# Nanobody variants against enolase-phosphatase E1

The nanobody covers a largely helical surface of enolase-phosphatase E1 from Alphaproteobacteria, where exposed hydrophobic side chains lie among acidic and basic residues and adjoining loops. All structures here are computed, and the effect of each mutation is inferred from the predicted interface rather than measured.

Target sequence: MKAALLDIEGTIGDIAFVRDVLFPFARTRLAEVLQNRWTDPEVEATVAGAREATGKALDSPKVAEDQFLAWMDEDKKITPLKALQGIIWREGYASGELKAHLYPDAVEAIRTWSRHGVQVFIYSSGSIAAQKLYVAHSVAGDLSPLVGGYFDTTTGPKGDPASYTKIATSIGVEPFEMTFFSDAPAETDAAHTAGVAVYRIDRKQPPSFEGNDRGTPVIGSFVSVLAGY

Starting nanobody: QVQLQESGGGLVQPGGSLRLSCAASGFTFSDHYMYWVRQAPEKGLEWVSTINPDGSAIYYKESVKGRFTVSRDNAKNTLYLQMNSLKPEDAAQYYCATTSGKSRQGGLEYRGQGTQVTVSS

In silico complex, binder last:
Amino acid sequence: MKAALLDIEGTIGDIAFVRDVLFPFARTRLAEVLQNRWTDPEVEATVAGAREATGKALDSPKVAEDQFLAWMDEDKKITPLKALQGIIWREGYASGELKAHLYPDAVEAIRTWSRHGVQVFIYSSGSIAAQKLYVAHSVAGDLSPLVGGYFDTTTGPKGDPASYTKIATSIGVEPFEMTFFSDAPAETDAAHTAGVAVYRIDRKQPPSFEGNDRGTPVIGSFVSVLAGY
Amino acid sequence: QVQLQESGGGLVQPGGSLRLSCAASGFTFSDHYMYWVRQAPEKGLEWVSTINPDGSAIYYKESVKGRFTVSRDNAKNTLYLQMNSLKPEDAAQYYCATTSGKSRQGGLEYRGQGTQVTVSS
């Protein structure tokens, strides 16, 4: 194995981190950010975007807060909301109030592979910018020096075998020289079709399945993969 | 029926300590991220701390880091907040909270009635 390609959610980090840490964090910091940074150009731009999207004046921090909360309650994915959430998350990571979850065995795997000359890459549905923040501000500290590169869905869908061929080419390895780790059967099936070595990870406690599933190795953690190092 | 019941609030002097408890029922407590949030008069809801299901990841608001310690006992379905070196700025109604699983962007729909923490000025 020359390269390890890692999914984030449910693989190296808790699948629920975005839903149960990031979104509540943004929601509960919203009032403070709008009140304290009302005239900050970066925050002002998000409010201006919200005025454009709604046709409303949004002329105070509280009125703007109510609009952003309404969008969060409606599960809207609109640009001004995403921009404000991104500001809050970036600052939470910078202050240390947010630390991205990584499983201890995943941290050990990344460090062990790095020490043995295995290149480590991330492939996630989160943007490359979000992936970089995740790795740089983890519960185990800044692991970004140990990560050789980041891929997102701009390379291709994670269920498409062609995406894994593109990644292998971009890394400069043959597909069989790369191992992909993911909790999603559709993603490991796609990578396997492209000739990439695969492991499916099942993080459930207790694990719902462990062993081999239709020719795909299923593991509960990286511990067994590290036994050969 | 989901129930969260906070206790342990009271009046303390600056520099004092309190230990809050939250008894949980009506859901699988060990599967949930749990939160401490607080609200002072005429202020919005303020995040204090988050703890993941098995207690292995813990997050604090910067202003309470080093003074507050969150913990959980999944066998007793109980969340705790140890508050040391209390300041007048910490005075608020304190709530334990979690998501209902219906929230799409960070709604904390399950929240108790709260417990009051008062710090003499």

Residues are numbered sequentially along each chain, without an antibody numbering scheme. In the starting complex, the binder's Tyr33, Tyr35, Trp47 and Tyr59 lie along the target's helical stretch from Asp20 to Thr28, while CDR3 reaches toward target Met72 and Asp75. Each candidate is compared with the baseline, the best design up to that point.

## 1. Q105E and G106W

The CDR3 mutations Q105E and G106W together score far below the starting design. Binder Gln105 originally rests against target Phe23, Met72 and Asp75 and hydrogen bonds to Asp75, Gln85 and the Lys76 backbone. Gly106 only grazes target Phe23, Pro24 and Arg27. The candidate cannot be placed reliably, but glutamate would put a negative charge beside Asp75, and tryptophan may crowd the helix.

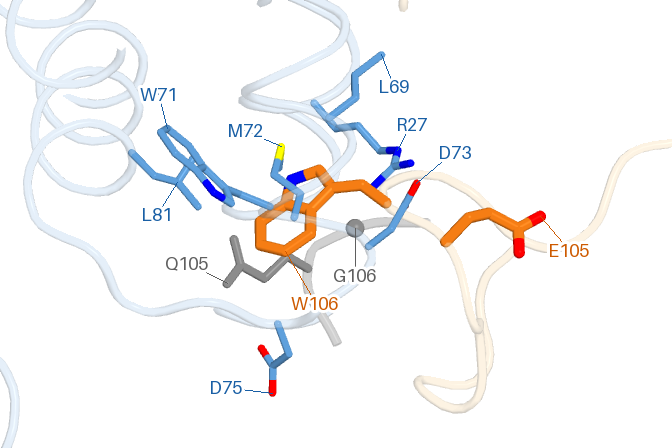
Q105E and G106W are overlaid on the baseline pose, with old side chains gray, new ones orange and target residues, including Arg27, Met72 and Asp75, blue. Throughout, dashed lines are the polar contacts of just the one model drawn; only those that persist from model to model count as bonds in the text.

## 2. T50G and R104K

With T50G in CDR2 and R104K in CDR3, the nanobody is predicted to bind worse. Neither original residue touches the target consistently, and the new binding mode is uncertain, so contacts do not explain the decline.

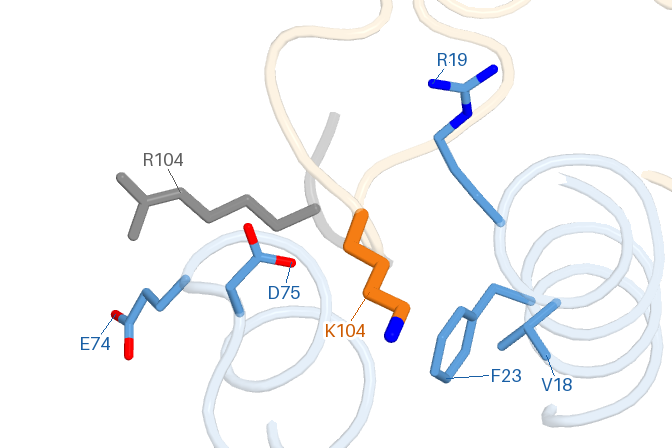
R104K is shown with target Arg19, Phe23, Glu74 and Asp75.

## 3. Y33R and Q105I

Combining Y33R in CDR1 with Q105I gives much weaker predicted binding. Binder Tyr33 normally hydrogen bonds to target Asp14 and lies against Asp20 and Val21. No dependable complex emerges. Arginine could complement the aspartates but may fit less well than a ring, while isoleucine cannot make glutamine's side-chain hydrogen bonds.

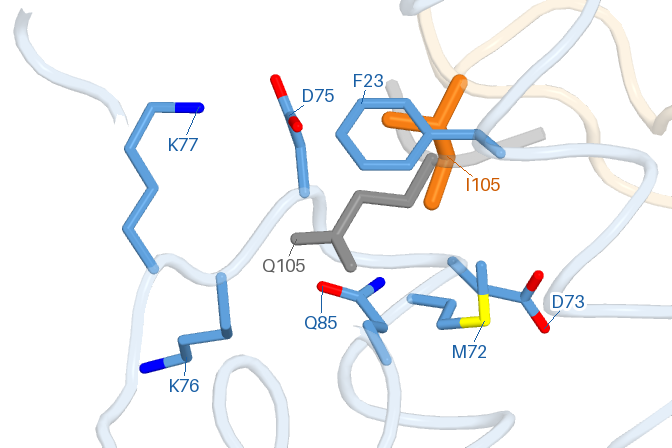
Q105I is shown with target Phe23, Met72, Asp75 and Gln85.

## 4. G106L and G107A

G106L and G107A, both in CDR3, score below the baseline. Both glycines brush target Arg27, and their replacements' contacts are unresolved. Glycine allows backbone angles that other residues disfavor, so the mutations may reshape the loop carrying Gln105.

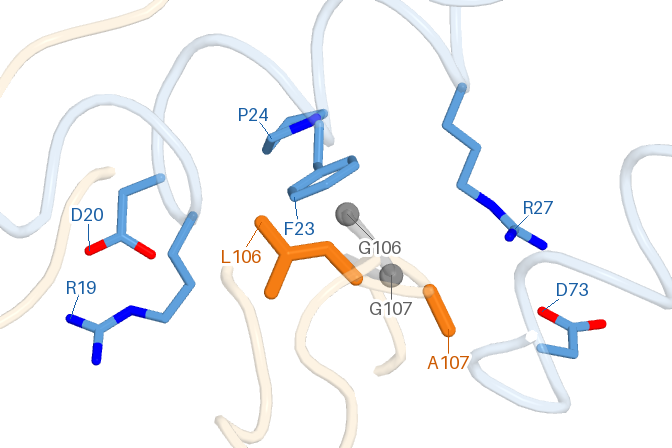
G106L and G107A appear with target Phe23, Pro24 and Arg27.

## 5. P53S and Q105P

The candidate carrying P53S in CDR2 and Q105P is predicted to bind far worse. Binder Pro53 has no stable contact to lose, whereas Gln105 adds a backbone hydrogen bond with target Arg27 to its side-chain network. Proline removes the side-chain amide and constrains the backbone, making Q105P the likelier cause, although no reliable structure confirms this.

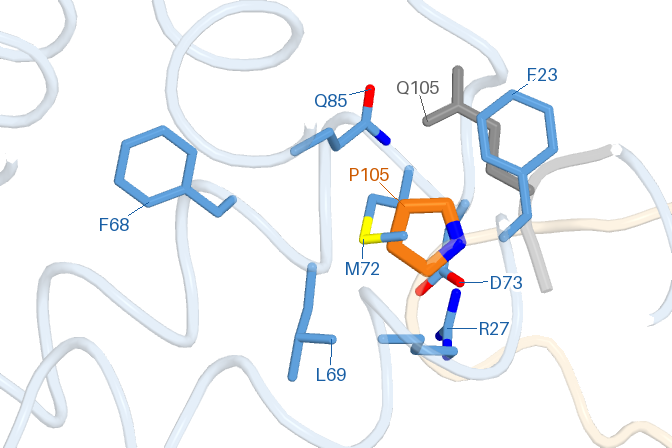
Q105P is overlaid on the baseline pose with target Phe23, Arg27, Met72 and Gln85.

## 6. Y33F and G106Y

Y33F paired with G106Y scores far below the baseline. Phenylalanine keeps the ring at binder position 33 but lacks the hydroxyl for bonding to target Asp14. Tyrosine at 106 adds bulk close to target Pro24. With the resulting geometry uncertain, either could be responsible.

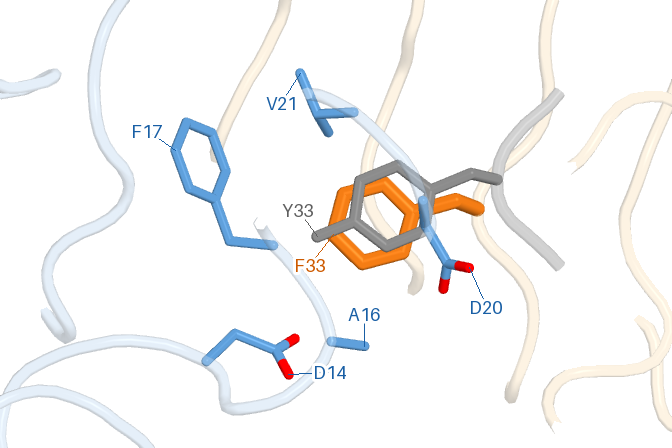
Y33F is shown with target Asp14, Asp20 and Val21.

## 7. N52G and G106D

Introducing N52G in CDR2 alongside G106D makes predicted binding much weaker. Binder Asn52 makes no persistent contact, which points tentatively to position 106. The model settles on no clear arrangement, and any attraction between the new aspartate and target Arg27 appears insufficient to offset the costs of the pair.

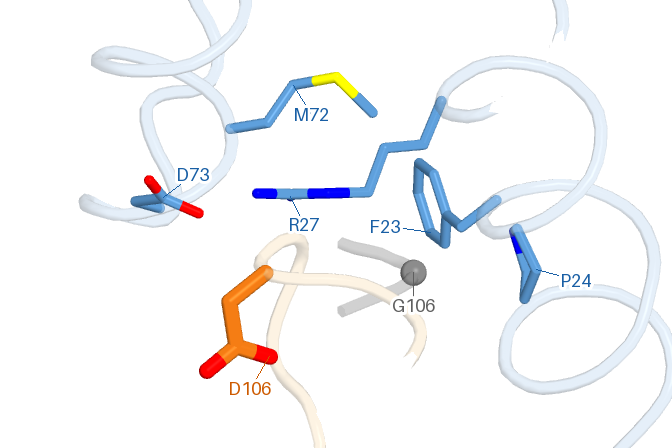
G106D is overlaid on the baseline pose with target Phe23, Pro24 and Arg27.

## 8. Y33F and G106E

When Y33F accompanies G106E, the nanobody is predicted to bind far more weakly. Its contacts cannot be assigned, but it again lacks both the hydroxyl facing target Asp14 and the glycine beside the helix. Because candidate 6 shares both losses, their effects remain entangled.

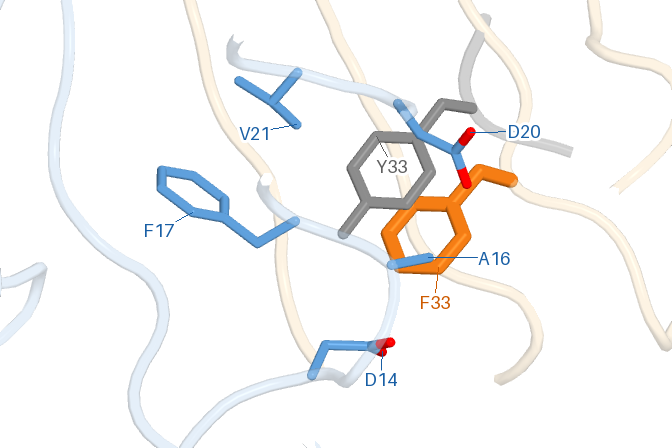
Y33F appears with target Asp14, Ala16, Phe17, Asp20 and Val21.

## 9. S56N and Y59F

The CDR2 pair S56N and Y59F scores far below the baseline, which is still the starting design. Binder Ser56 does not regularly engage the target, but Tyr59 sits against target Val21, Leu98 and Lys99 and hydrogen bonds to the Lys99 backbone. Loss of that hydroxyl is a plausible cause, though the candidate's placement is too uncertain to tell.

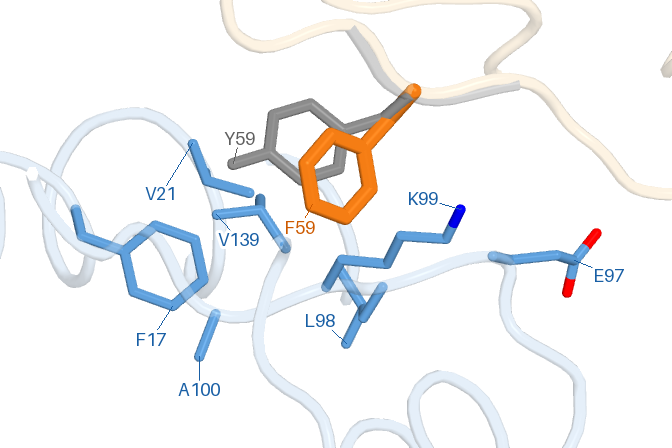
Y59F is overlaid on the baseline pose with target Val21, Leu98 and Lys99.

## 10. G101V and G107Q

With G101V and G107Q in CDR3, the nanobody is predicted to bind much more tightly. Binder Gln107 lies against target Arg27, which glycine only skimmed. Position 101 has no consistent contact before or after, and binder Tyr59 loses its contact with target Leu98. The longer side chain at 107 may bury more surface, and valine may stiffen the loop, but neither is tested alone. Both mutations enter the baseline.

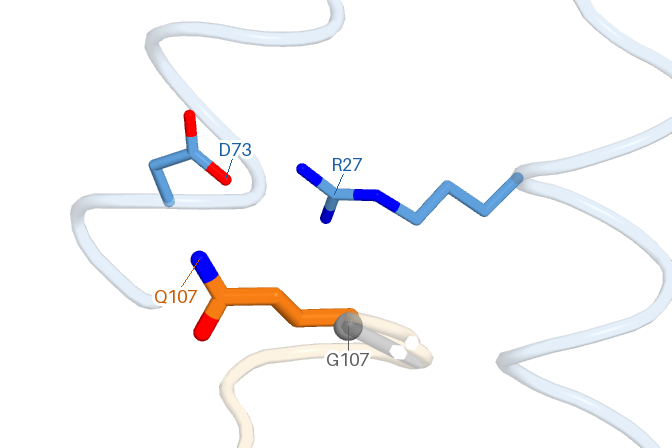
G107Q is shown with target Arg27 and Asp73.

## 11. Y33R and G106E

Adding Y33R and G106E produces a candidate that scores far below the new baseline. It has no trustworthy modelled complex, but it gives up the ring against target Asp20 and Val21 as well as binder Gly106. Charges that nominally complement target Asp14 and Arg27 seem a poor substitute for fit.

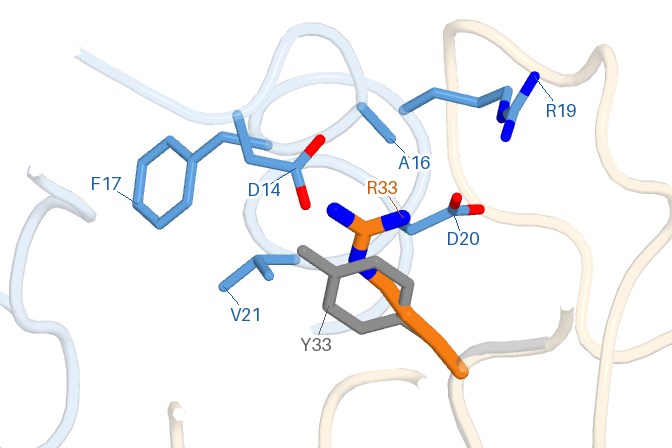
Y33R is overlaid on the baseline pose with target Asp14, Asp20 and Val21.

## 12. Q105Y and L108M

Q105Y and L108M in CDR3 yield a nanobody predicted to bind worse. Binder Tyr105 retains contact with target Phe23, Met72 and Asp75 and hydrogen bonds to Asp75 and Lys77, but the bonds to Arg27, Lys76 and Gln85 disappear. Binder Met108 meets target Pro24 and Thr28 more fully than leucine does. The lost polar interactions may outweigh that added packing, and neither mutation is kept.

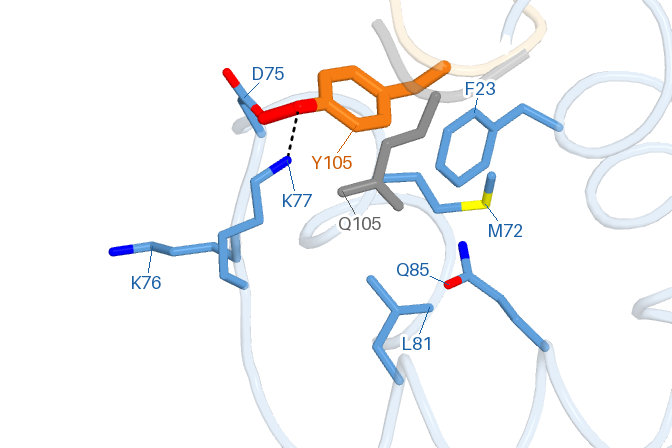
Q105Y is shown with target Phe23, Met72, Asp75, Lys77 and Gln85.

## 13. A57V and I58T

The CDR2 pair A57V and I58T scores far above the baseline. Neither original residue holds a lasting contact. Binder Val57 now reaches target Val139, a natural hydrophobic partner, and Thr58 hydrogen bonds through its backbone to target Lys99, suggesting a small shift in the binder's main chain. Elsewhere, binder Glu46 no longer sits close to the like-charged target Glu32. Any of these changes may contribute, and both mutations are carried forward.

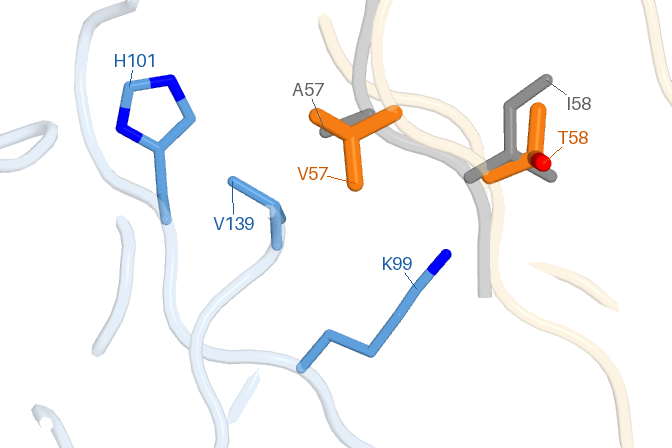
A57V and I58T appear with target Lys99, His101 and Val139.

## 14. Y33V and T99Q

Y33V in CDR1 with T99Q in CDR3 leaves predicted binding far weaker. In this baseline, binder Thr99 hydrogen bonds to target Asp20, which Tyr33 also touches. The new contacts are unknown, but valine cannot reproduce tyrosine's bond to target Asp14, and glutamine may be too long to replace threonine.

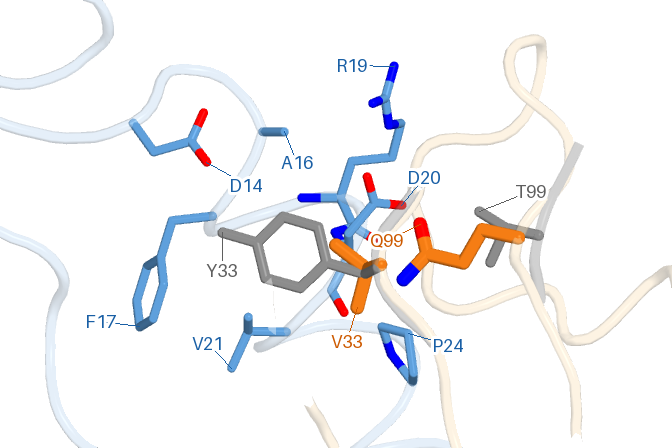
Y33V and T99Q are overlaid on the baseline pose with target Asp14, Asp20 and Val21.

## Final design and interface preferences

Candidate 13 is the best overall. It carries A57V, I58T, G101V and G107Q and is predicted to bind far better than the start, with a confidently modelled interface.

Final nanobody: QVQLQESGGGLVQPGGSLRLSCAASGFTFSDHYMYWVRQAPEKGLEWVSTINPDGSVTYYKESVKGRFTVSRDNAKNTLYLQMNSLKPEDAAQYYCATTSVKSRQGQLEYRGQGTQVTVSS

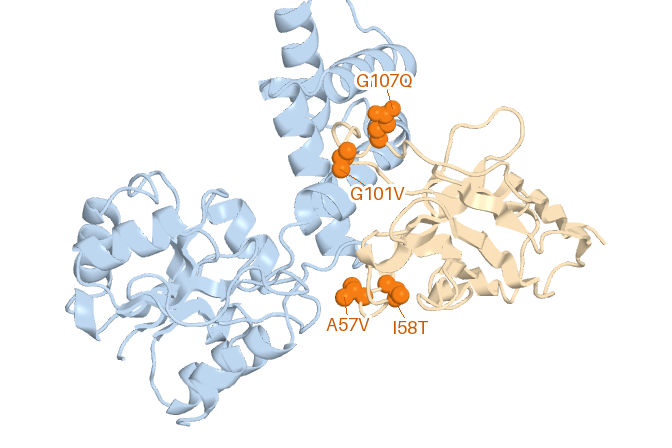
The final complex is shown with the target pale blue, the binder pale orange and the side chains from A57V, I58T, G101V and G107Q as orange spheres.

The predictions favor aromatic binder residues along the target's helical face: Tyr33, Tyr35, Trp47 and Tyr59. The tyrosines also supply hydrogen bonds, to target Asp14 and the Asp20 and Lys99 backbones. In CDR3, glutamine at 105 suits the polar site around target Asp75 and Gln85, supported by binder Thr99 at target Asp20 and binder Arg104 at target Arg27, Asp73 and Asp75. From the framework, Lys61 forms a salt bridge with target Glu32, and Glu62 contacts target Glu97.

The predicted gains come from positions that initially contribute little contact: a small hydrophobic valine at 57 paired with threonine at 58, and valine at 101 paired with glutamine at 107, although Gln107 is not among the final model's main contacts.

Because every mutation is tested in a pair, rules for single positions remain inferences. Within that limit, the predictions favor keeping glycine at 106 and avoiding mutations that remove the hydroxyls of Tyr33 and Tyr59 or the amide of Gln105.